# Reading an Alba binder design one substitution at a time

The target is Alba, an archaeal protein that binds DNA and RNA. The chain modelled here may be only one domain of it.

Target sequence: MSSVRSDIIYIGKKPLMTYVTSAIIQLATLPIITIKARGQSMGVAIDVSQIVLRKTKPAFSIADIKIGSESLVSSDGRNRDVSTIDISIKRNTP

The site considered here is mostly helical. Met17, Thr18, Thr21, Ser22, Ile24, Ile25, Leu27 and Ala28 lie in helices, as do Lys55 and Thr56. Phe60 and Arg91 come from strands, and loops supply Lys13, Lys14, Pro15, Lys57, Pro58, Ala59 and Pro94. It is therefore a greasy surface with small polar residues mixed in and several positive charges around it.

The binder is a 92-residue miniprotein whose two long helices are joined by a very acidic stretch.

Starting binder: DTKIEAIKEAIRMLEYFIKIFKDLIDELEKELAKAAKKKGKPDKDDDDDDDEEIEEEDDKLEQLRLLYKILGLLEGYLRKLEEILIMLEKLD

In silico complex, binder last:
Amino acid sequence: MSSVRSDIIYIGKKPLMTYVTSAIIQLATLPIITIKARGQSMGVAIDVSQIVLRKTKPAFSIADIKIGSESLVSSDGRNRDVSTIDISIKRNTP
Amino acid sequence: DTKIEAIKEAIRMLEYFIKIFKDLIDELEKELAKAAKKKGKPDKDDDDDDDEEIEEEDDKLEQLRLLYKILGLLEGYLRKLEEILIMLEKLD
């Protein structure tokens, strides 16, 4: 059973091009996808989005960028605020 | 007339995506070749983080499999559209 949604890509520790390739594969069949990242991974999300746009120009564009914050409870019980980014990429309509 | 132009546009879009997928395959194959070259000399003793290395290479191999599969489908659709276009243009 897969827990991964096909229209969302969560940025983690994998190489940059792994996320780029996944995004383009999903955009071949989906009209919009979202790249999500937290903390230090937010820079990677931006890089992924820009490489996707460059490789697929002019078929796709940025639909939305949301910057936010999440409260997380670490293993020691302390609350920590972590910055988040959601970058949505859509297929351009003719 | 408008049917013919719509098919021509679909063909152009398919050709565009086919190129994108071929370029991605080239890049991924080059990355796999670089990784094998870097790790080829010390292969008698894989370290404790084998699972991360194996998972990373498995991800790339699975992406390559998917890219080839999708590329085959796109090329098939392109051939079908080209045949339909030829048939429609002969009816003119």

The structures and the binding outcomes below are all computed, not measured, so read every effect as a prediction. The model does not place the starting binder on the target with any confidence. Each variant is compared with the parent sequence, meaning the best design so far.

## Glutamate 27 to leucine, aspartate 59 to tyrosine, leucine 66 to tryptophan

Computationally, the variant carrying glutamate 27 to leucine, aspartate 59 to tyrosine and leucine 66 to tryptophan binds comparably to the parent sequence, which stays as it was. Residue 27 is in the binder's first helix; 59 and 66 are in its second. Two acids give way to hydrophobic or aromatic side chains, and a leucine becomes a larger aromatic. Neither version has a dependable pose, so there are no contacts to explain the tie.

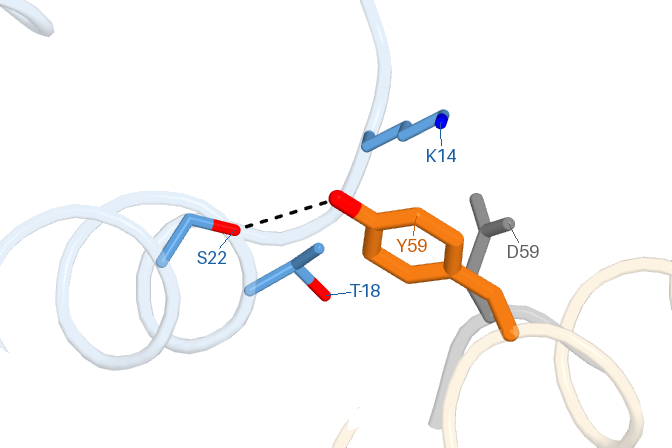
Aspartate 59 to tyrosine in close-up, with the old side chain gray, the new one orange, and the target's Lys14, Thr18 and Ser22 in blue. The close-ups each come from a single predicted structure, whose polar contacts are dashed; the text counts only contacts that most of the models share.

## Isoleucine 20 to valine, leucine 24 to proline, glutamate 27 to tyrosine

Given isoleucine 20 to valine, leucine 24 to proline and glutamate 27 to tyrosine, the model would expect binding that is diminished, so the parent sequence is kept. All three residues sit in the binder's first helix. Valine is a mild trim of isoleucine, while tyrosine replaces a negative charge with an aromatic ring. Proline is the drastic change: it fits poorly inside a helix, and that may be what hurts. With no reliable pose, contacts cannot confirm it.

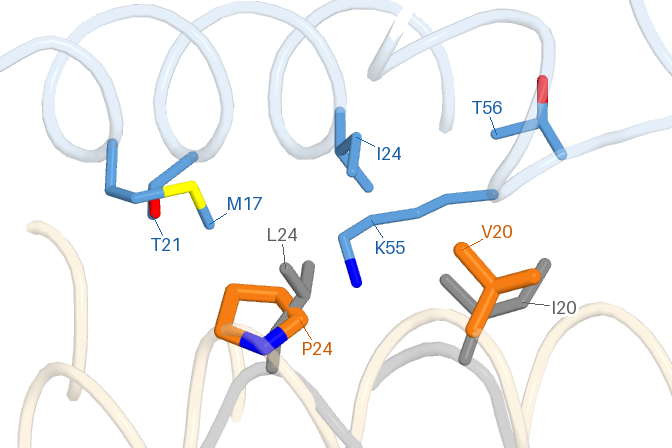
Isoleucine 20 to valine and leucine 24 to proline, near the target's Met17, Thr21, Ile24, Lys55 and Thr56.

## Isoleucine 20 to tyrosine, glutamate 31 to tryptophan, glutamine 63 to leucine

As a result of isoleucine 20 to tyrosine, glutamate 31 to tryptophan and glutamine 63 to leucine, predicted affinity toward the target is lost, and the parent sequence carries on. Residues 20 and 31 belong to the first helix, 63 to the second. The variant gains two large aromatics and swaps a polar amide for a purely hydrophobic side chain. The model offers no trustworthy placement before or after, so the loss can't be assigned to any one of the three.

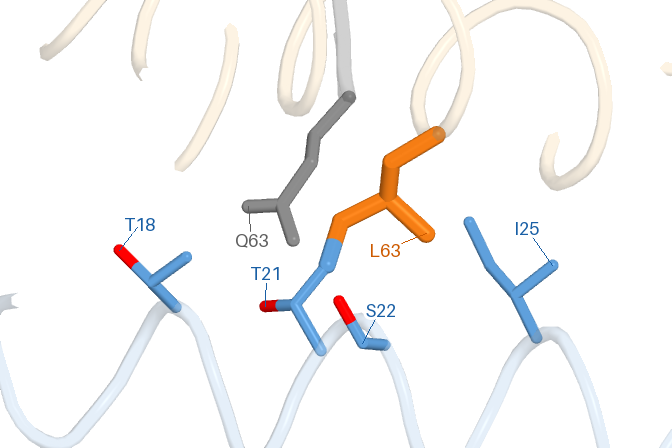
Glutamine 63 to leucine, with the target's Thr18, Thr21, Ser22 and Ile25.

## Tyrosine 16 to histidine, phenylalanine 21 to tyrosine, leucine 24 to lysine

Computationally, the variant carrying tyrosine 16 to histidine, phenylalanine 21 to tyrosine and leucine 24 to lysine binds unfavorably compared with the parent sequence, which remains the reference. All three changes make the first helix more polar. Lysine at 24 also puts a positive charge where there was a greasy side chain, a plausible handicap against a target surface that already carries several lysines. That is an inference from charge alone, since the pose is uncertain.

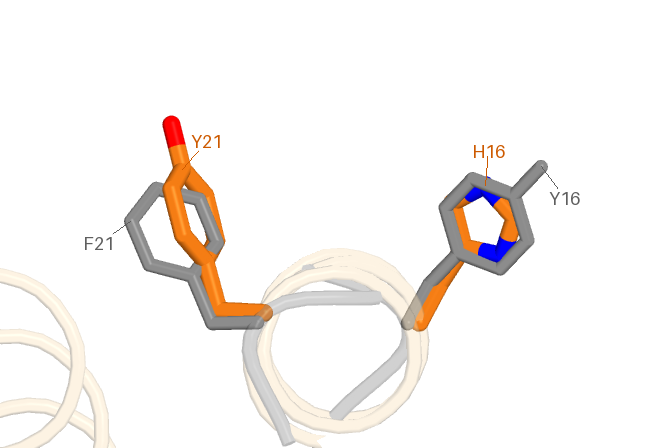
Tyrosine 16 to histidine and phenylalanine 21 to tyrosine, with the old binder laid onto the new pose and no target residue close enough to be drawn.

## Leucine 66 to tyrosine, leucine 67 to glutamine

Given leucine 66 to tyrosine and leucine 67 to glutamine, the model would expect binding that is diminished, and the parent sequence is unchanged. These neighbors sit in the binder's second helix. Tyrosine is bulkier than leucine and adds a hydroxyl; glutamine trades a hydrophobic side chain for a polar one. Losing greasy surface at 67 may matter, but the two substitutions came together and neither has a settled position on the target.

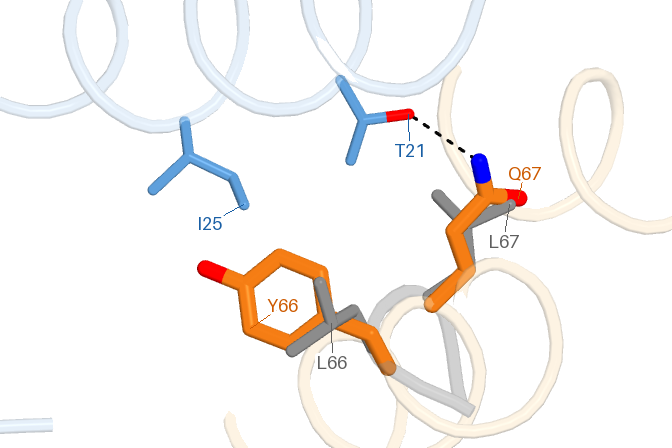
Leucine 67 to glutamine and leucine 66 to tyrosine, with the old binder laid onto the new pose beside the target's Thr21 and Ile25.

## Leucine 24 to tyrosine, glutamate 55 to methionine

As a result of leucine 24 to tyrosine and glutamate 55 to methionine, predicted affinity toward the target is lost, so neither change is carried forward. Residue 24 is in the first helix, where a ring with a hydroxyl replaces a compact greasy side chain. Residue 55 is in the second, where a negative charge disappears. That lost charge could weaken attraction to a lysine-bearing target, though no dependable contacts exist to test the idea.

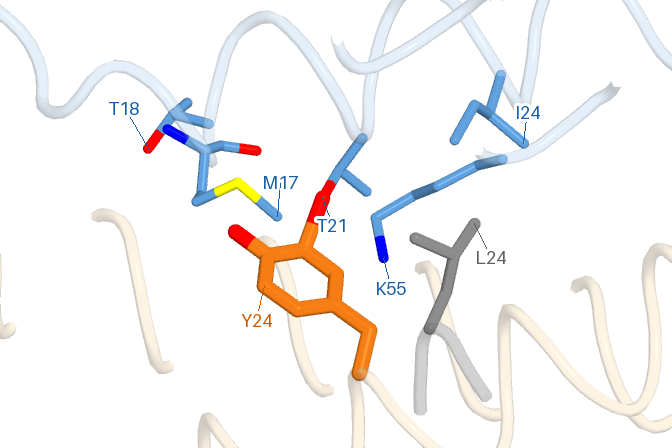
Leucine 24 to tyrosine, with the target's Met17, Thr18, Thr21, Ile24 and Lys55.

## Isoleucine 20 to glutamine, leucine 24 to valine, glutamate 31 to methionine

Computationally, the variant carrying isoleucine 20 to glutamine, leucine 24 to valine and glutamate 31 to methionine binds unfavorably compared with the parent sequence, which stands. All three positions are in the first helix. Glutamine is polar where isoleucine was hydrophobic, valine is shorter than leucine, and methionine removes a charge. The polar side chain at 20 is a reasonable suspect, but the uncertain pose leaves the cause open.

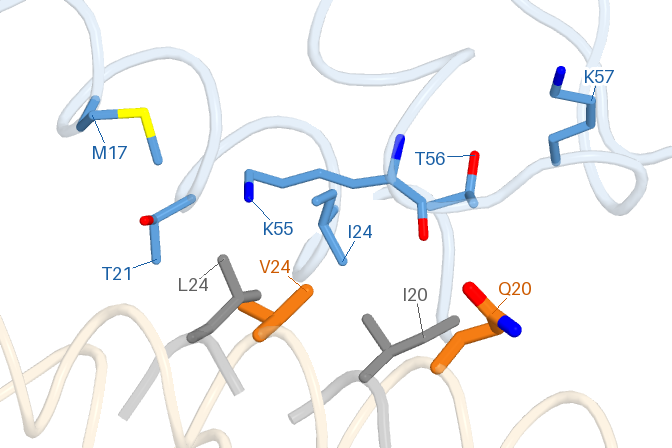
Leucine 24 to valine and isoleucine 20 to glutamine, near the target's Met17, Thr21, Ile24, Lys55, Thr56 and Lys57.

## Tyrosine 16 to asparagine, isoleucine 20 to tryptophan, leucine 24 to phenylalanine

Given tyrosine 16 to asparagine, isoleucine 20 to tryptophan and leucine 24 to phenylalanine, the model would expect binding that is diminished, and the parent sequence is retained. Along the first helix, an aromatic shrinks to a small polar residue while two aliphatic residues become aromatic. Hydrophobic character survives at 20 and 24, so size may be the difficulty there. The model gives no firm contacts for any of the three.

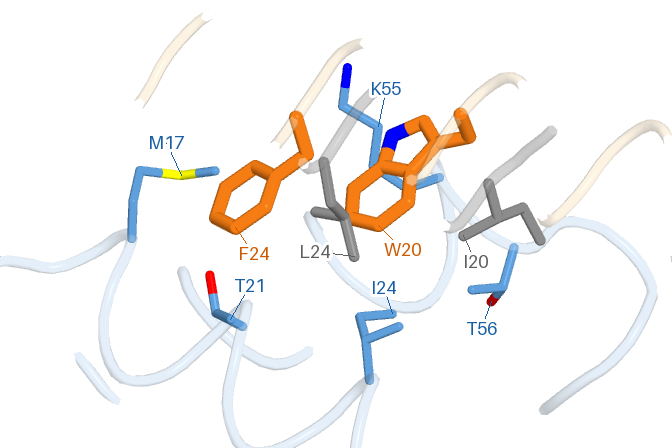
Leucine 24 to phenylalanine and isoleucine 20 to tryptophan, with the target's Met17, Thr21, Ile24, Lys55 and Thr56.

## Leucine 24 to glutamine, glutamate 55 to glutamine, isoleucine 70 to leucine

As a result of leucine 24 to glutamine, glutamate 55 to glutamine and isoleucine 70 to leucine, predicted affinity toward the target is lost, and the parent sequence holds. Residue 24 is in the first helix; 55 and 70 are in the second. Isoleucine to leucine is a gentle change of shape. The other two alter character more, one giving up greasy surface and the other a negative charge. Either could contribute, but no reliable interface shows which.

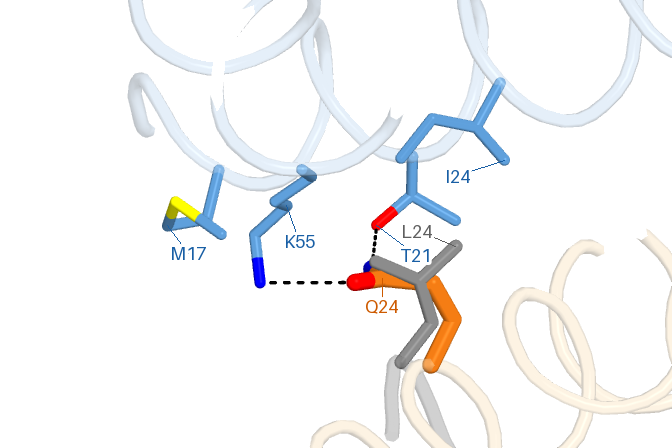
Leucine 24 to glutamine, with the target's Met17, Thr21, Ile24 and Lys55.

## Isoleucine 20 to glutamine, glutamate 27 to aspartate

Computationally, the variant carrying isoleucine 20 to glutamine and glutamate 27 to aspartate binds unfavorably compared with the parent sequence, which is left alone. Both residues are in the first helix. Aspartate keeps the negative charge of glutamate on a shorter side chain, whereas glutamine turns a hydrophobic position polar. The second is the larger chemical change and may cost more, but without a confident pose that remains a guess.

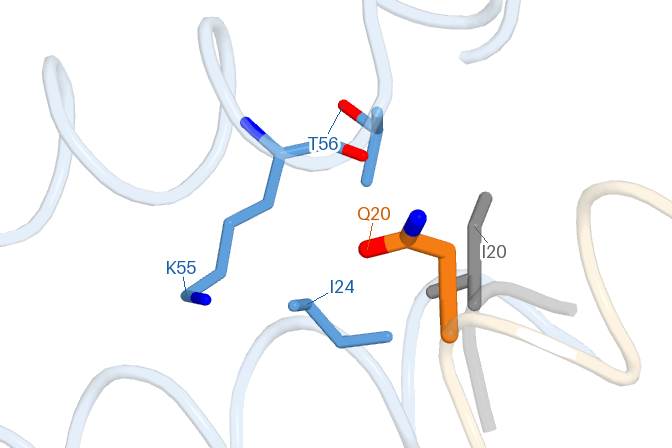
Isoleucine 20 to glutamine, with the target's Ile24, Lys55 and Thr56.

## Isoleucine 20 to valine, glutamate 31 to aspartate

Given isoleucine 20 to valine and glutamate 31 to aspartate, the model would expect binding that is improved. Both substitutions enter the parent sequence. The binder's first helix now has a usable pose, in which Val20 lightly grazes the target's Ile24, Lys55 and Thr56. Asp31 keeps its negative charge but has no lasting contact with the target. A slightly smaller hydrophobic side chain may suit position 20, though such faint contacts explain little of the gain.

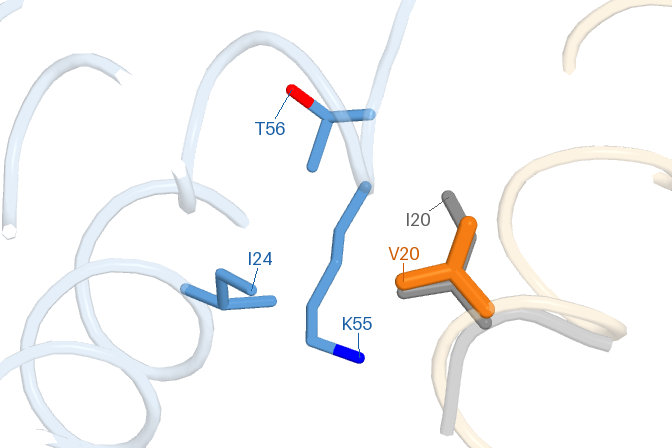
Isoleucine 20 to valine, with the target's Ile24, Lys55 and Thr56.

## Threonine 2 to histidine, tyrosine 16 to isoleucine, aspartate 31 to threonine

As a result of threonine 2 to histidine, tyrosine 16 to isoleucine and aspartate 31 to threonine, a large amount of predicted affinity toward the target is gained, and all three join the parent sequence. In the first helix, Tyr16 packed against the target's Thr56 and Lys57 and hydrogen-bonded to the backbone of Lys57. Ile16 keeps only the Thr56 contact. Elsewhere, the binder's Glu9 now meets Pro94, Met13 meets Ala59, and Val20 sits more firmly against Ile24.

Residues 2 and 31 touch nothing steadily in either version. The smaller, nonpolar Ile16 may allow a better overall fit, but the three changes are not separated.

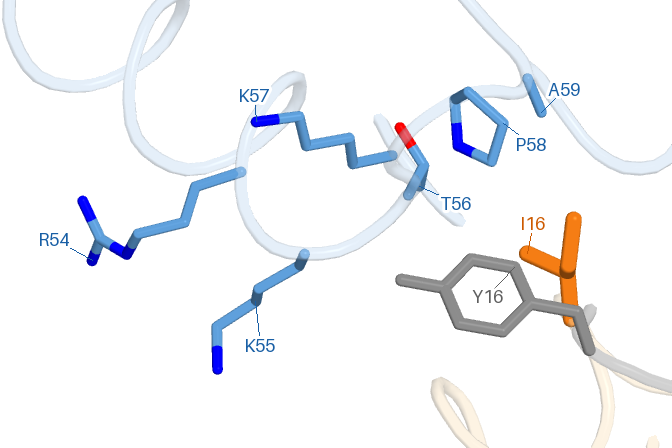
Tyrosine 16 to isoleucine, with the target's Arg54, Lys55, Thr56, Lys57, Pro58 and Ala59.

## Phenylalanine 17 to isoleucine, valine 20 to leucine, glutamate 27 to glutamine

Computationally, the variant carrying phenylalanine 17 to isoleucine, valine 20 to leucine and glutamate 27 to glutamine binds far less favorably than the parent sequence, which is kept. In the parent's first helix, Phe17 packs against the target's Leu27, Ala28 and Phe60, Val20 against Ile24 and Thr56, and Glu27 forms a salt bridge with Lys55. The variant has no dependable pose. Neutral glutamine cannot make that salt bridge, which probably contributes, but the loss belongs to the set.

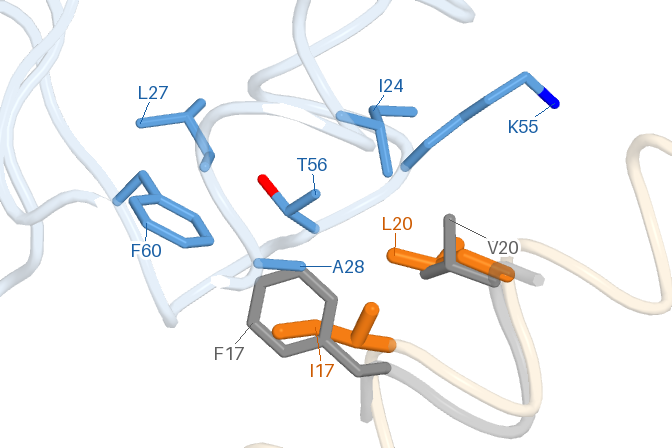
Valine 20 to leucine and phenylalanine 17 to isoleucine, with the target's Ile24, Leu27, Ala28, Lys55, Thr56 and Phe60.

## Phenylalanine 17 to tryptophan, glutamate 27 to aspartate, glutamine 63 to leucine

Given phenylalanine 17 to tryptophan, glutamate 27 to aspartate and glutamine 63 to leucine, the model would expect binding that is greatly diminished, so the parent sequence stays. In the first helix, Trp17 still covers the target's Leu27, Ala28 and Phe60, and Asp27 keeps the salt bridge with Lys55 while adding contact with Met17.

In the second helix, Gln63 hydrogen-bonded to the backbone of Thr18 and to Ser22. Leu63 still packs on Thr18 and Thr21 but cannot form those hydrogen bonds, a likely part of the loss. Binder residues Glu9, Met13 and Val20 also lose contacts, while Ile70 gains one with Ile25.

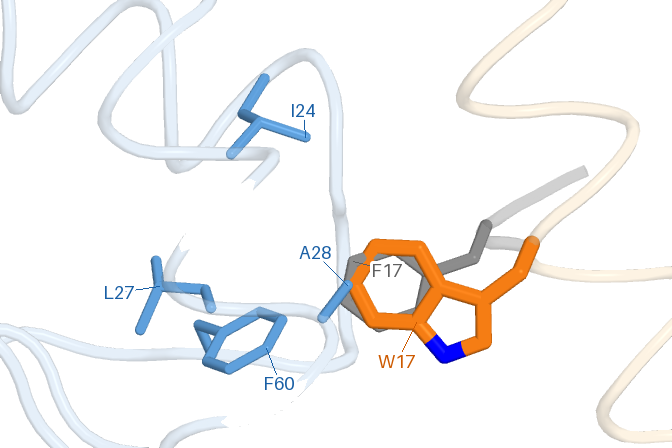
Phenylalanine 17 to tryptophan, with the target's Ile24, Leu27, Ala28 and Phe60.

## Phenylalanine 17 to histidine, leucine 67 to valine, isoleucine 70 to phenylalanine

As a result of phenylalanine 17 to histidine, leucine 67 to valine and isoleucine 70 to phenylalanine, predicted affinity toward the target is lost, and the parent sequence continues. His17, in the first helix, keeps Phe17's packing and adds a hydrogen bond to the backbone of the target's Ile24. In the second helix, Val67 holds Ile25 but loses Thr21, while Phe70 reaches Ile25, Ala28 and Thr29.

Several contacts are therefore gained, and they do not account for the weaker result. The more polar ring at 17 may suit this greasy patch less well.

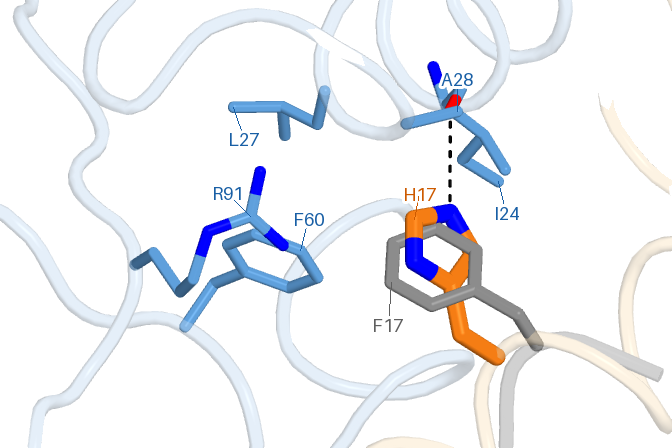
Phenylalanine 17 to histidine, with the target's Ile24, Leu27, Ala28, Phe60 and Arg91.

## Lysine 60 to arginine, glutamine 63 to asparagine

Computationally, the variant carrying lysine 60 to arginine and glutamine 63 to asparagine binds comparably to the parent sequence, which is not replaced. Both residues are in the second helix. Arg60 only brushes the target's Pro15, where Lys60 had no steady contact. Asn63, a shorter amide, keeps Thr21 but loses Thr18 and the hydrogen bonds. Meanwhile the binder's Phe17 gains Ile24 and Asp59 gains Lys14, which may offset what is lost at 63.

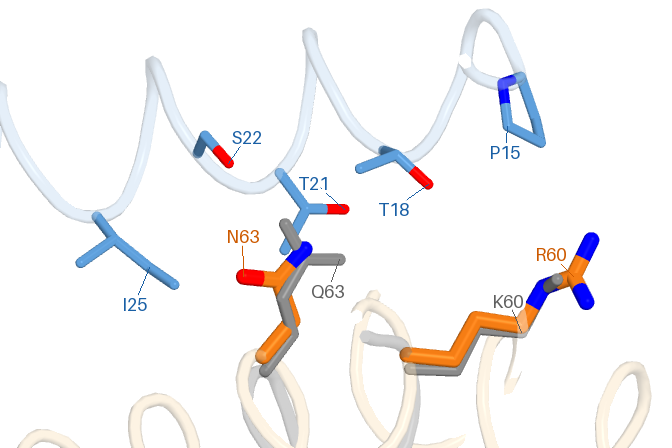
Glutamine 63 to asparagine and lysine 60 to arginine, with the target's Pro15, Thr18, Thr21, Ser22 and Ile25.

## Phenylalanine 17 to valine, arginine 65 to histidine

Given phenylalanine 17 to valine and arginine 65 to histidine, the model would expect binding that is greatly diminished, and the parent sequence is untouched. Val17, in the first helix, meets the target's Ile24 and Ala28 but no longer Leu27 or Phe60. Residue 65, in the second helix, has no steady contact either way. The whole pose shifts, and Glu9 loses Pro94. Valine's smaller surface probably fills the Phe17 site poorly, though the histidine came with it.

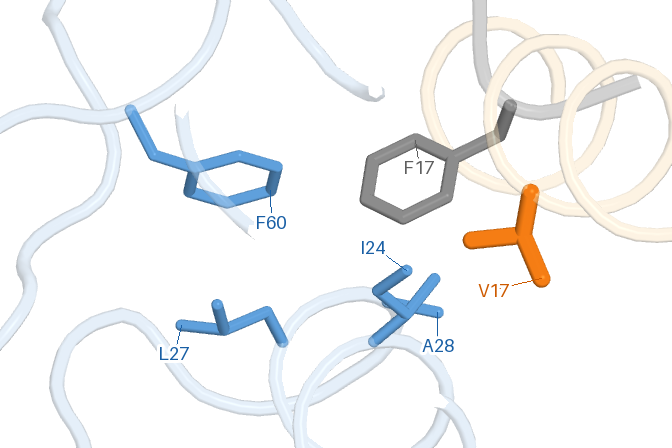
Phenylalanine 17 to valine, with the target's Ile24, Leu27, Ala28 and Phe60.

## Glutamate 5 to arginine, aspartate 23 to glutamate, glutamate 56 to phenylalanine

As a result of glutamate 5 to arginine, aspartate 23 to glutamate and glutamate 56 to phenylalanine, predicted affinity toward the target is gained, and the parent sequence takes up all three. At the start of the second helix, Glu56 packed on the target's Pro15; Phe56 covers both Lys14 and Pro15. In the first helix, Glu23 just reaches Lys55, Arg5 touches nothing steadily, and the binder's Leu24 gains Thr21. The broader hydrophobic surface of Phe56 may help, but the substitutions were not tested apart.

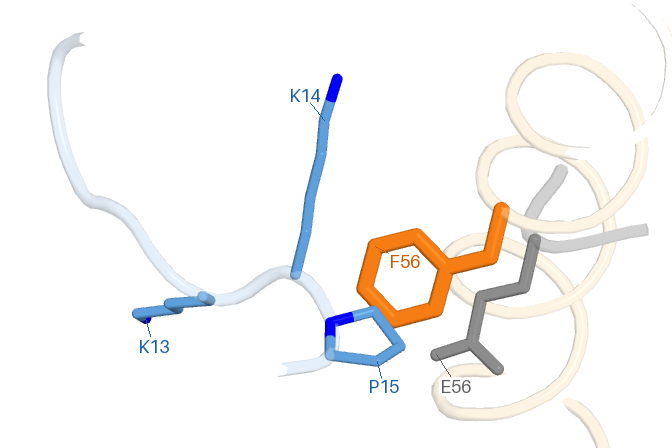
Glutamate 56 to phenylalanine, with the target's Lys13, Lys14 and Pro15.

## The final design

This last variant is the overall best. Its binding is predicted to be far better than the starting binder's, and its modelled interface is confident.

Final binder: DHKIRAIKEAIRMLEIFIKVFKELIDELEKTLAKAAKKKGKPDKDDDDDDDEEIEFEDDKLEQLRLLYKILGLLEGYLRKLEEILIMLEKLD

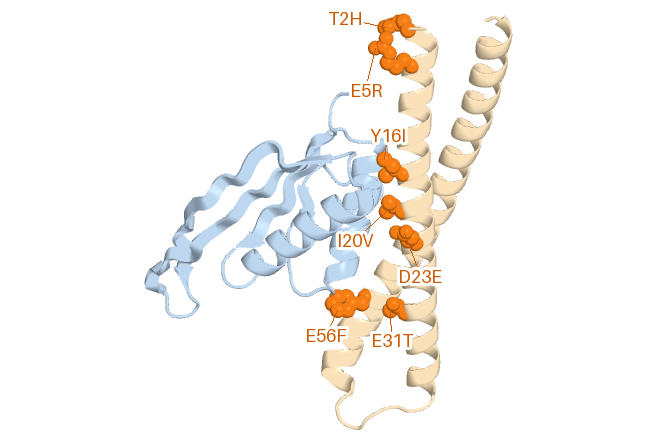
The whole final complex, with the target pale blue, the binder pale orange, and the side chains that differ from the start shown as orange spheres.

## What this target wants from a binder

The predictions favor a greasy stripe along the binder's first helix. Phe17 is its anchor, against the target's Ile24, Leu27, Ala28 and Phe60. Isoleucine, valine, histidine and tryptophan there all came in weaker variants, always with other changes, so keeping phenylalanine is the safer choice. Phe21 and Leu24 extend the stripe. Every replacement tried at 24, whether polar, aromatic, smaller or proline, accompanied a loss.

Position 20 favors valine in the improved background, while polar and large aromatic side chains there came with losses. Isoleucine at 16 accompanied the largest gain. Neither effect was isolated.

Charge matters around the edges. Glu27 pairs with the target's Lys55, and Asp59 with Lys14. An acid at 27 looks sensible; aspartate preserves the salt bridge, although both variants carrying it were weaker overall.

On the second helix, Leu67 supplies hydrophobic contact with Thr21 and Ile25, and both replacements came with losses. Gln63 offers hydrogen bonds to Ser22 and the backbone of Thr18. Leucine there accompanied losses, whereas asparagine was tolerated alongside arginine 60. Phe56 adds cover over Lys14 and Pro15, with the credit still shared.

What the predictions advise against is proline within the helices, polar side chains in the greasy stripe, and giving up the acid that faces Lys55. Contacts alone are not a sufficient guide: the histidine 17 variant gained several and was still predicted to bind less well.